# Reading a nanobody interface through its mutations

The target is a metal-binding protein, or possibly one domain of it.

Target sequence: MSKLPHIKKPCRDCPFRKDTLKGWLGEERMTEILAADSFVCHKKTYMQCAGHMLINDAANGFVRLAGRLGIELDLSGKEHVFESRDACIAHHKH

Starting nanobody (VHH): QVQLVESGGGVVQPGRSLRLSCAASGFTFSNYQVGWYRQAPGKQRELVARINSSGSTTNYADSVKGRFTISRDNSKNTMYLQMNSLKPEDTAVYYCAADGSYRPSYYYFYWGQGTQVTVSS

Structure prediction before any mutation:
Amino acid sequence: MSKLPHIKKPCRDCPFRKDTLKGWLGEERMTEILAADSFVCHKKTYMQCAGHMLINDAANGFVRLAGRLGIELDLSGKEHVFESRDACIAHHKH
Amino acid sequence: QVQLVESGGGVVQPGRSLRLSCAASGFTFSNYQVGWYRQAPGKQRELVARINSSGSTTNYADSVKGRFTISRDNSKNTMYLQMNSLKPEDTAVYYCAADGSYRPSYYYFYWGQGTQVTVSS
């Protein structure tokens, strides 16, 4: 199977991590980011972000593409990511 | 190449003022939300103030409301933090940061190296 261009676990400073800076990006910006179909890694801009895929799951277009192609994403670190979009947005609000 | 360079930090007595500047280069500053963050010894980094790309919306940490004012001058690619009535608990390294995107699925964020602010008698 071909590999897809994605990160396998959330980066240290990933905005989707529960331990990320409170109030960092703000409600409006984070809402836009979470509504995006996919999201690239801010450090390796040629690769898809693991955090976005973990929090959005099937709502992420890259996750759906991998499913259609039969490709395993091998994601890890879900325990570090917010359980819901609303929790993530609330964390960035203040 | 992208740069954010903080300046204006220093050692001041309580009750005095400082003005921090963050000079940006290597990207279209007027398209970016920018903000000031600080980290005191032994504490987590925290938001101080954030200002949207046009400057029309600002957000402040409760601990600085009424004392600090964030502003930006898009013609000079510079963001400012006016810090009045400084207290010892404002002692921290202050970082500027910028975030923006051409599209929702492509975002960039950049951090400066920080400038030390020390408020002591």
């Amino acid at each position: 199977m071909s590999k897809l261009p994605h990160i396998k676990k959330p980066c240290r400073d990933c905005p989707f991590r529960k331990d990320t800076l409170k109030g960092w990006l703000g409600e409006e910006r984070m809402t836009e980011i979470l509504a995006a179909d996919s999201f690239v890694c801010h450090k390796k801009t040629y690769m898809q972000c693991a955090g976005h895929m973990l929090i959005n799951d099937a709502a992420n277009g890259f996750v759906r593409l991998a499913g259609r192609l039969g490709i395993e994403l091998d994601l890890s670190g879900k325990e570090h990511v917010f359980e819901s979009r609303d929790a993530c947005i609330a964390h960035h609000k203040h | 190449q992208v740069q954010l360079v903080e300046s204006g930090g220093g050692v001041v007595q309580p009750g005095r003022s400082l003005r921090l500047s963050c000079a940006a280069s290597g990207f279209t500053f007027s398209n970016y939300q920018v903000g000031w963050y600080r980290q005191a010894p032994g504490k987590q980094r925290e938001l101080v103030a954030r200002i949207n790309s046009s400057g029309s919306t600002t957000n402040y940490a409760d601990s600085v409301k009424g004392r600090f004012t964030i502003s930006r001058d898009n013609s000079k690619n510079t963001m400012y933090l006016q810090m009045n009535s400084l207290k010892p608990e404002d002692t921290a390294v202050y970082y500027c940061a910028a975030d923006g995107s051409y599209r929702p699925s492509y975002y960039y964020f950049y951090w400066g190296q920080g400038t030390q602010v020390t408020v002591s008698s």

The site consists mostly of target loops, including L21 to G26 and S38 to H42, along with helical residues such as R29, E32 and I33. Numbering is sequential along each chain and follows no antibody scheme.

Nothing here is measured in a lab: the structures are predicted, and a model's interface score decides each outcome. Each candidate is built on and compared with the reference, the best design so far, initially the starting nanobody. Mutated residues belong to the binder, and the residues they contact belong to the target.

## 1. Position 50

In CDR2, R50 hydrogen-bonds to the backbone of target G23 and rests against L25. What does R to S at position 50 do?

The candidate is inferior by the score. The model cannot place it reliably, but serine is probably too short to keep arginine's contacts.

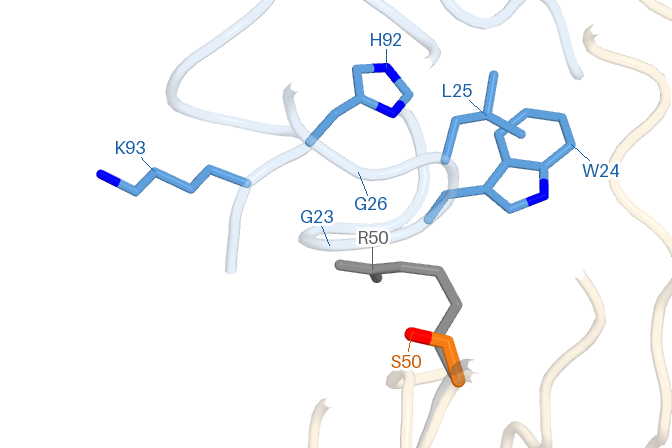
R to S at position 50, laid onto the reference pose, with the old side chain gray, the new one orange and target residues, including G23 and L25, blue. Each close-up shows one of several predicted models, with close polar atoms joined by dashes; a bond that most other predictions lack is treated as absent in the text.

## 2. Positions 50, 105, 106 and 109

R50 holds target G23 and L25. In CDR3, S105 pairs its backbone with that of V40, Y106 leans on V40, and F109 meets W24 and H42. What follows from R to H at position 50, S to F at 105, Y to S at 106 and F to T at 109?

By the score, this set is inferior. With no dependable pose, the loss cannot be assigned to one mutation.

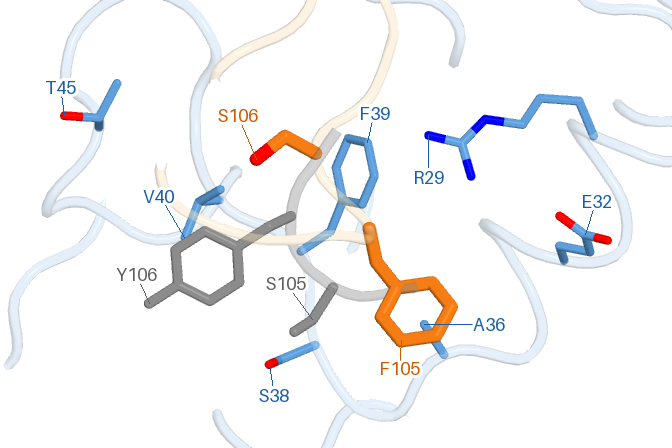
S to F at position 105 and Y to S at 106, near target S38, V40 and T45.

## 3. Position 106

The ring of Y106 lies against target V40. How does Y to M at position 106 fare?

It is far superior by the score and becomes the reference. M106 reaches both V40 and T45, while binder D99 gains a backbone hydrogen bond to target R29 and binder Y107 a hydrogen bond to E32. A flexible, nonpolar side chain may let the whole loop settle more closely.

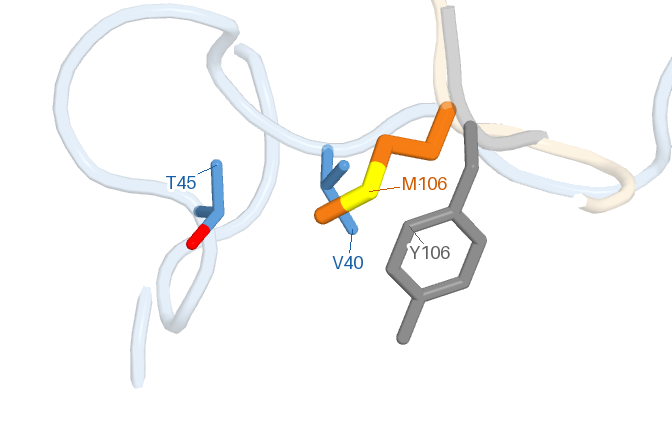
Y to M at position 106, beside target V40 and T45.

## 4. Position 105

S105 now hydrogen-bonds to the backbones of target S38 and V40. What comes of S to R at position 105?

The result is far inferior by the score. R105 keeps the backbone pairing with V40 but loses the bond to S38, perhaps because its polar end lies too far from the main chain.

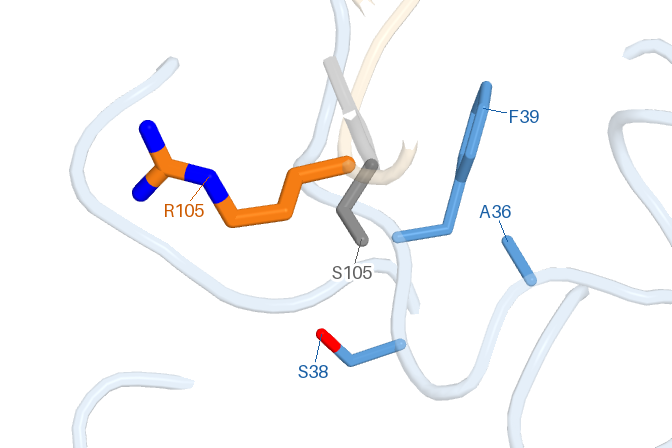
S to R at position 105, with target A36, S38 and F39.

## 5. Position 106

M106 covers target V40 and T45. What happens with M to G at position 106?

Glycine is far inferior by the score. It only grazes V40, suggesting that this patch needs a side chain to cover it. Glycine may also loosen the loop.

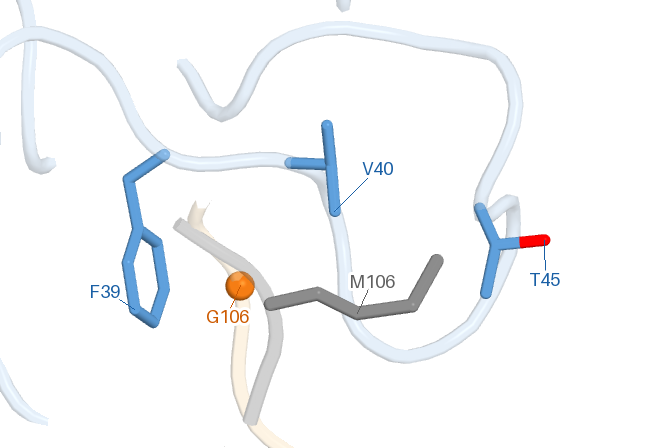
M to G at position 106, with target F39, V40 and T45.

## 6. Positions 50, 105, 107 and 108

R50 contacts target G23 and L25, and S105 bonds to S38 and V40. Y107 sits among R29, E32, I33 and F39, while Y108 brushes T45. How do R to K at position 50, S to T at 105, Y to E at 107 and Y to S at 108 fare?

Together they are far inferior by the score, and the pose is uncertain. One possible cost is that glutamate replaces a buried-looking ring with negative charge near target E32.

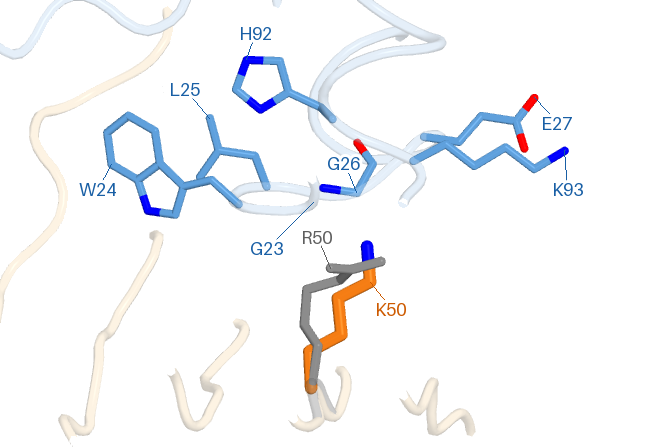
R to K at position 50, laid onto the reference pose near target G23 and L25.

## 7. Positions 100, 105, 107 and 109

G100 skims target R29, and S105 and Y107 sit as just described. F109 nestles among P15, W24, L25, I33, F39 and H42. What about G to I at position 100, S to Q at 105, Y to H at 107 and F to R at 109?

The score rates this candidate far inferior, and no trustworthy pose emerges. Arginine plausibly suits the largely nonpolar pocket poorly, though its effect is not isolated.

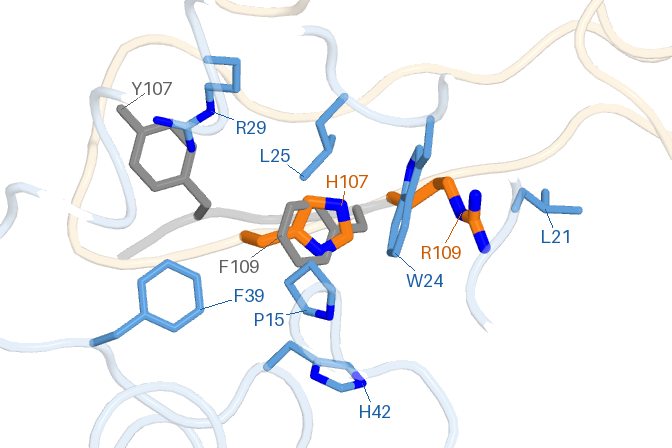
Y to H at position 107 and F to R at 109, among target W24, L25, F39 and H42.

## 8. Positions 99, 106, 107 and 109

D99 touches target L25 and forms a salt bridge with R29. M106 covers V40 and T45, while Y107 and F109 share I33 and F39. What results from D to S at position 99, M to I at 106, Y to M at 107 and F to G at 109?

This combination is far inferior by the score. Its placement is unresolved, but removing a charge partner and two rings probably strips away much of the interface.

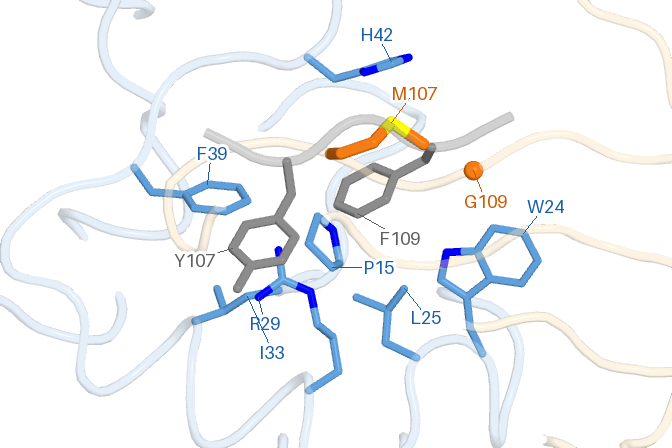
Y to M at position 107 and F to G at 109, with target W24, I33 and F39.

## 9. Positions 105 and 106

S105 bonds to target S38 and V40, and M106 lies over V40 and T45. How do S to H at position 105 and M to W at 106 compare?

The pair is superior by the score and is carried forward. H105 keeps the V40 backbone pairing, hydrogen-bonds to S38 and lies along A36 to S38. W106 meets V40 and Y46, and binder R50 adds contact with G26. Broader coverage may explain the gain, which cannot be credited to either ring alone.

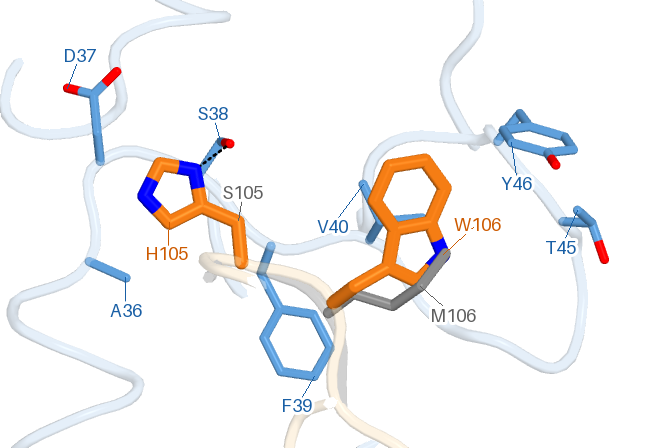
S to H at position 105 and M to W at 106, along target A36 to V40, T45 and Y46.

## 10. Position 106

W106 spans target V40 and Y46. What does W to Y at position 106 do?

By the score, tyrosine is far inferior here. The smaller ring may cover the patch less well, but there is no reliable pose to confirm this.

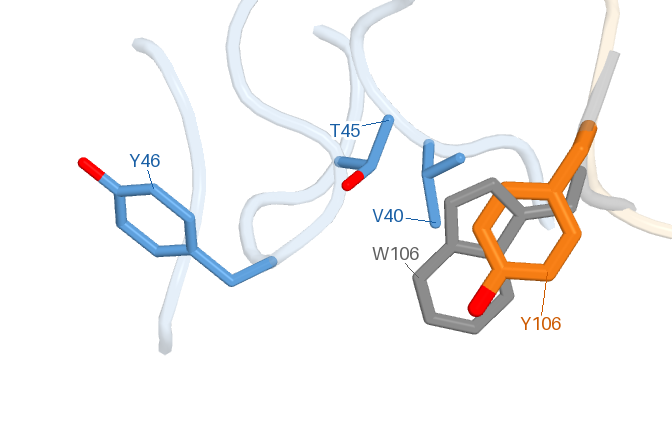
W to Y at position 106, near target V40, T45 and Y46.

## 11. Positions 105 and 107

H105 lines target A36 to S38, and Y107 contacts R29, E32, I33 and F39. What follows from H to S at position 105 with Y to W at 107?

The candidate proves inferior by the score. S105 retains only the V40 backbone bond. W107 shifts toward P15, W24, L25 and H42, while binder F109 loses target F39 and binder W111 loses W24. The larger ring may partly displace its neighbours.

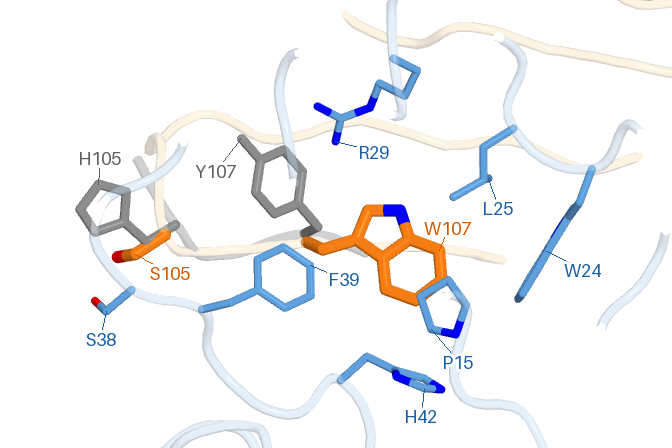
H to S at position 105 and Y to W at 107, with target W24, S38 and F39.

## 12. Positions 106 and 107

W106 meets target V40 and Y46, and Y107 meets R29, E32, I33 and F39. How does exchanging them, W to Y at position 106 and Y to W at 107, turn out?

The exchange is inferior by the score. Y106 keeps only V40, and W107 only I33 and F39. Binder R50 and H105 also lose packing against G26 and S38, respectively, so a thinner interface is the likely cause.

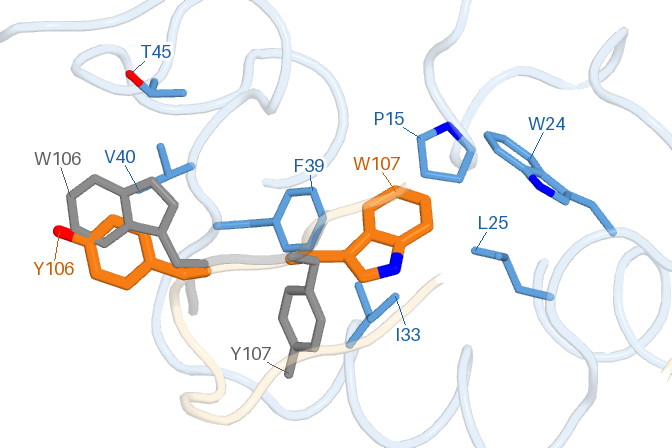
W to Y at position 106 and Y to W at 107, with target I33, F39 and V40.

## 13. Positions 33, 99, 106 and 108

In CDR1, Q33 hydrogen-bonds to the backbone of target L25. D99 pairs with R29, W106 covers V40 and Y46, and Y108 has no stable partner. What comes of Q to D at position 33, D to Y at 99, W to M at 106 and Y to F at 108?

The score marks this set inferior. D33 takes over the R29 salt bridge, Y99 lies against L25 and R29, M106 covers V40 and T45, and F108 reaches T45. These contacts may not repay the lost hydrogen bonds and the reduced packing of binder Y107 and F109.

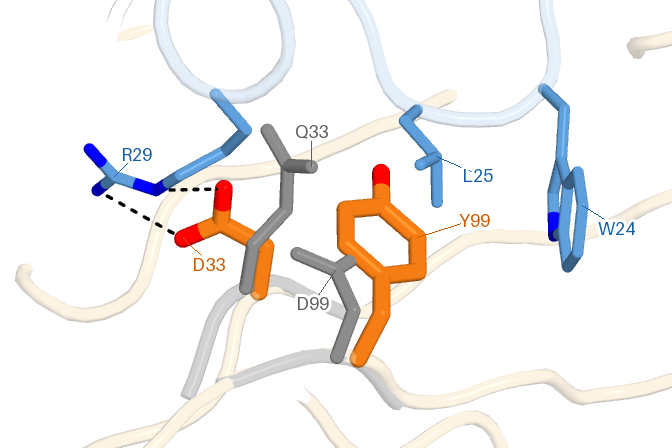
Q to D at position 33 and D to Y at 99, with target W24, L25 and R29.

## 14. Positions 104 and 106

P104 makes no lasting contact, while W106 touches target V40 and Y46. What happens with P to N at position 104 and W to Y at 106?

The candidate is roughly level by the score, so the reference stays. Y106 reaches both V40 and Y46, and N104 only brushes E32, A36 and S38. Compared with candidate 10, asparagine appears to offset tyrosine's cost, perhaps by freeing a backbone that proline constrains.

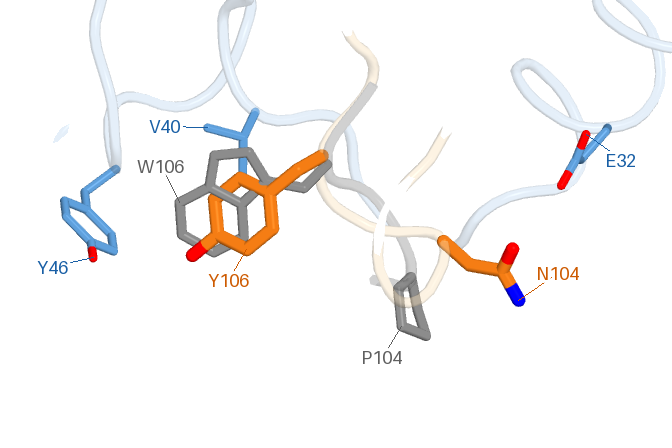
P to N at position 104 and W to Y at 106, with target E32, V40 and Y46.

## 15. Positions 57 and 99

T57 in CDR2 has no regular partner. D99 touches target L25 and holds R29 through a salt bridge and a backbone hydrogen bond. What do T to N at position 57 and D to I at 99 bring?

They leave the design far inferior by the score. N57 grazes E28, and I99 meets W24 and L25 but not R29. Binder H105 and W106 both lose V40, with W106 moving to E32 and I33. Losing the charge pair may let CDR3 slip.

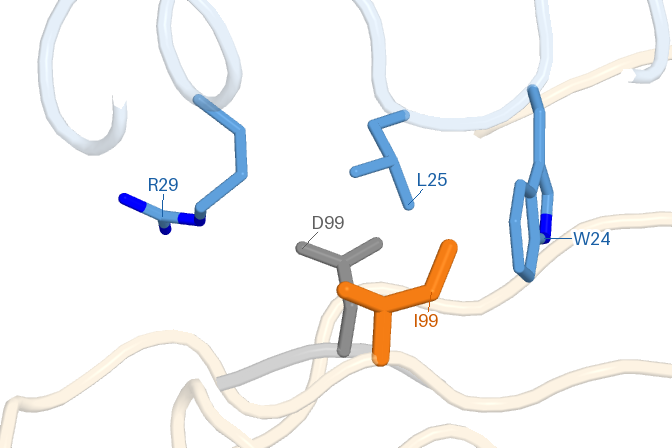
D to I at position 99, with target W24, L25 and R29.

## 16. Positions 101, 104, 106 and 107

S101 and P104 lack steady contacts. W106 covers target V40 and Y46, and Y107 meets R29, E32, I33 and F39. How do S to W at position 101, P to N at 104, W to Y at 106 and Y to W at 107 fare?

This candidate is superior by the score and becomes the reference. W101 occupies the former Y107 surface and reaches A36. W107 settles against P15, W24, L25, F39 and C41, pairing its backbone with V40 and H42. Y106 keeps V40, N104 skims A36 and S38, and binder F109 gives up P15 and F39.

W107 also appears in the inferior candidates 11 and 12, so context seems to matter. Here W101 may fill the space it vacates, although no mutation can take sole credit.

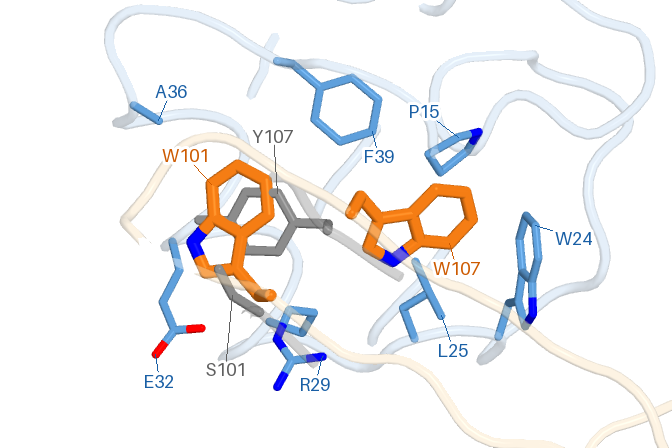
S to W at position 101 and Y to W at 107, with target P15, W24, R29, E32 and F39.

## 17. Position 109

F109 now rests on target W24 and L25. What does F to H at position 109 do?

Histidine is far inferior by the score. It keeps W24 but loses L25, and binder D99 loses its hold on R29, including the salt bridge. The smaller, more polar ring probably supports this nonpolar patch and the nearby loop less well.

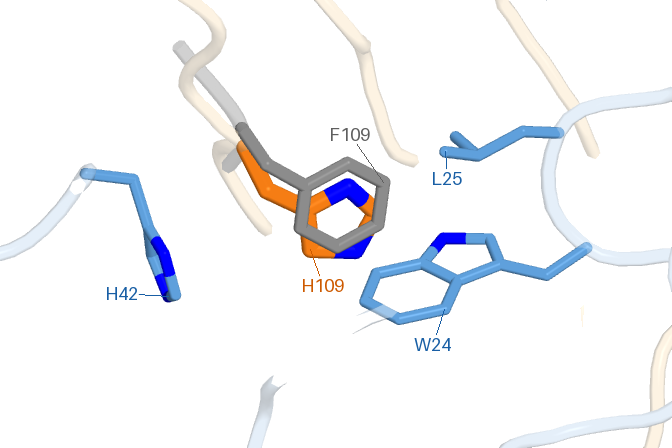
F to H at position 109, with target W24, L25 and H42.

## 18. Positions 33 and 100

Q33 bonds to the backbone of target L25, and G100 lightly touches R29. What follows from Q to D at position 33 and G to S at 100?

By the score the pair is far inferior, and its pose is unsettled. Aspartate cannot donate a hydrogen bond as glutamine's amide does, and serine may restrict the loop, but neither explanation is tested alone.

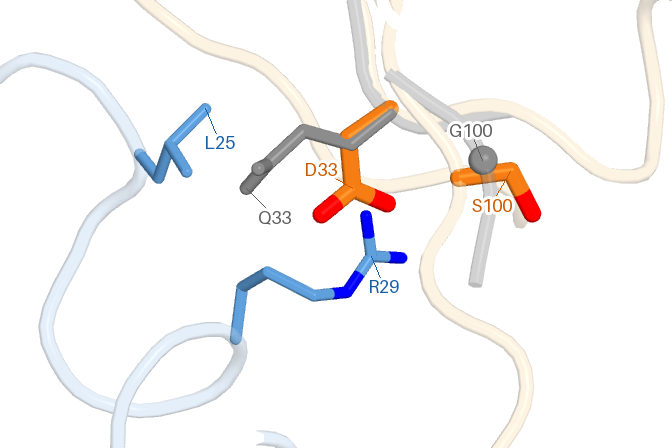
Q to D at position 33 and G to S at 100, laid onto the reference pose near target L25 and R29.

## What the predictions favor

Candidate 16 is the best overall, far superior to the start by the score and with a confidently predicted interface. It differs from the start by carrying W101, N104, H105 and W107.

Final sequence: QVQLVESGGGVVQPGRSLRLSCAASGFTFSNYQVGWYRQAPGKQRELVARINSSGSTTNYADSVKGRFTISRDNSKNTMYLQMNSLKPEDTAVYYCAADGWYRNHYWYFYWGQGTQVTVSS

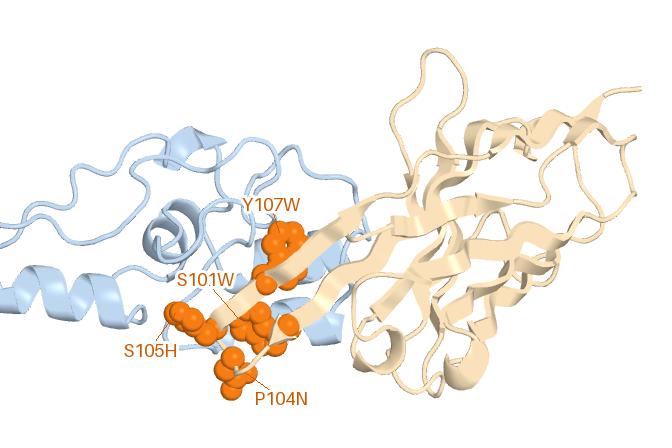
The final complex, with the target pale blue, the binder pale orange and the side chains that differ from the start as orange spheres.

The predictions favor an aromatic-rich CDR3: tryptophan at 101 against the target helix, tryptophan at 107 among P15, W24 and F39, and phenylalanine at 109 over W24 and L25. Binder positions 105 and 107 pair with the target backbone around V40, and histidine at 105 adds a bond to S38. Position 106 needs a substantial side chain on V40, with the best choice depending on its neighbours.

Around this core, the favored designs keep binder D99 paired with target R29, and binder Q33, Y37 and R50 hydrogen-bonded to the backbone of target G23 to L25. The predictions argue against serine at 50, arginine at 105, glycine at 106 and histidine at 109. Less directly, since those mutations come in groups, they also discourage replacing Q33 or D99, or giving up the aromatic ring at 107.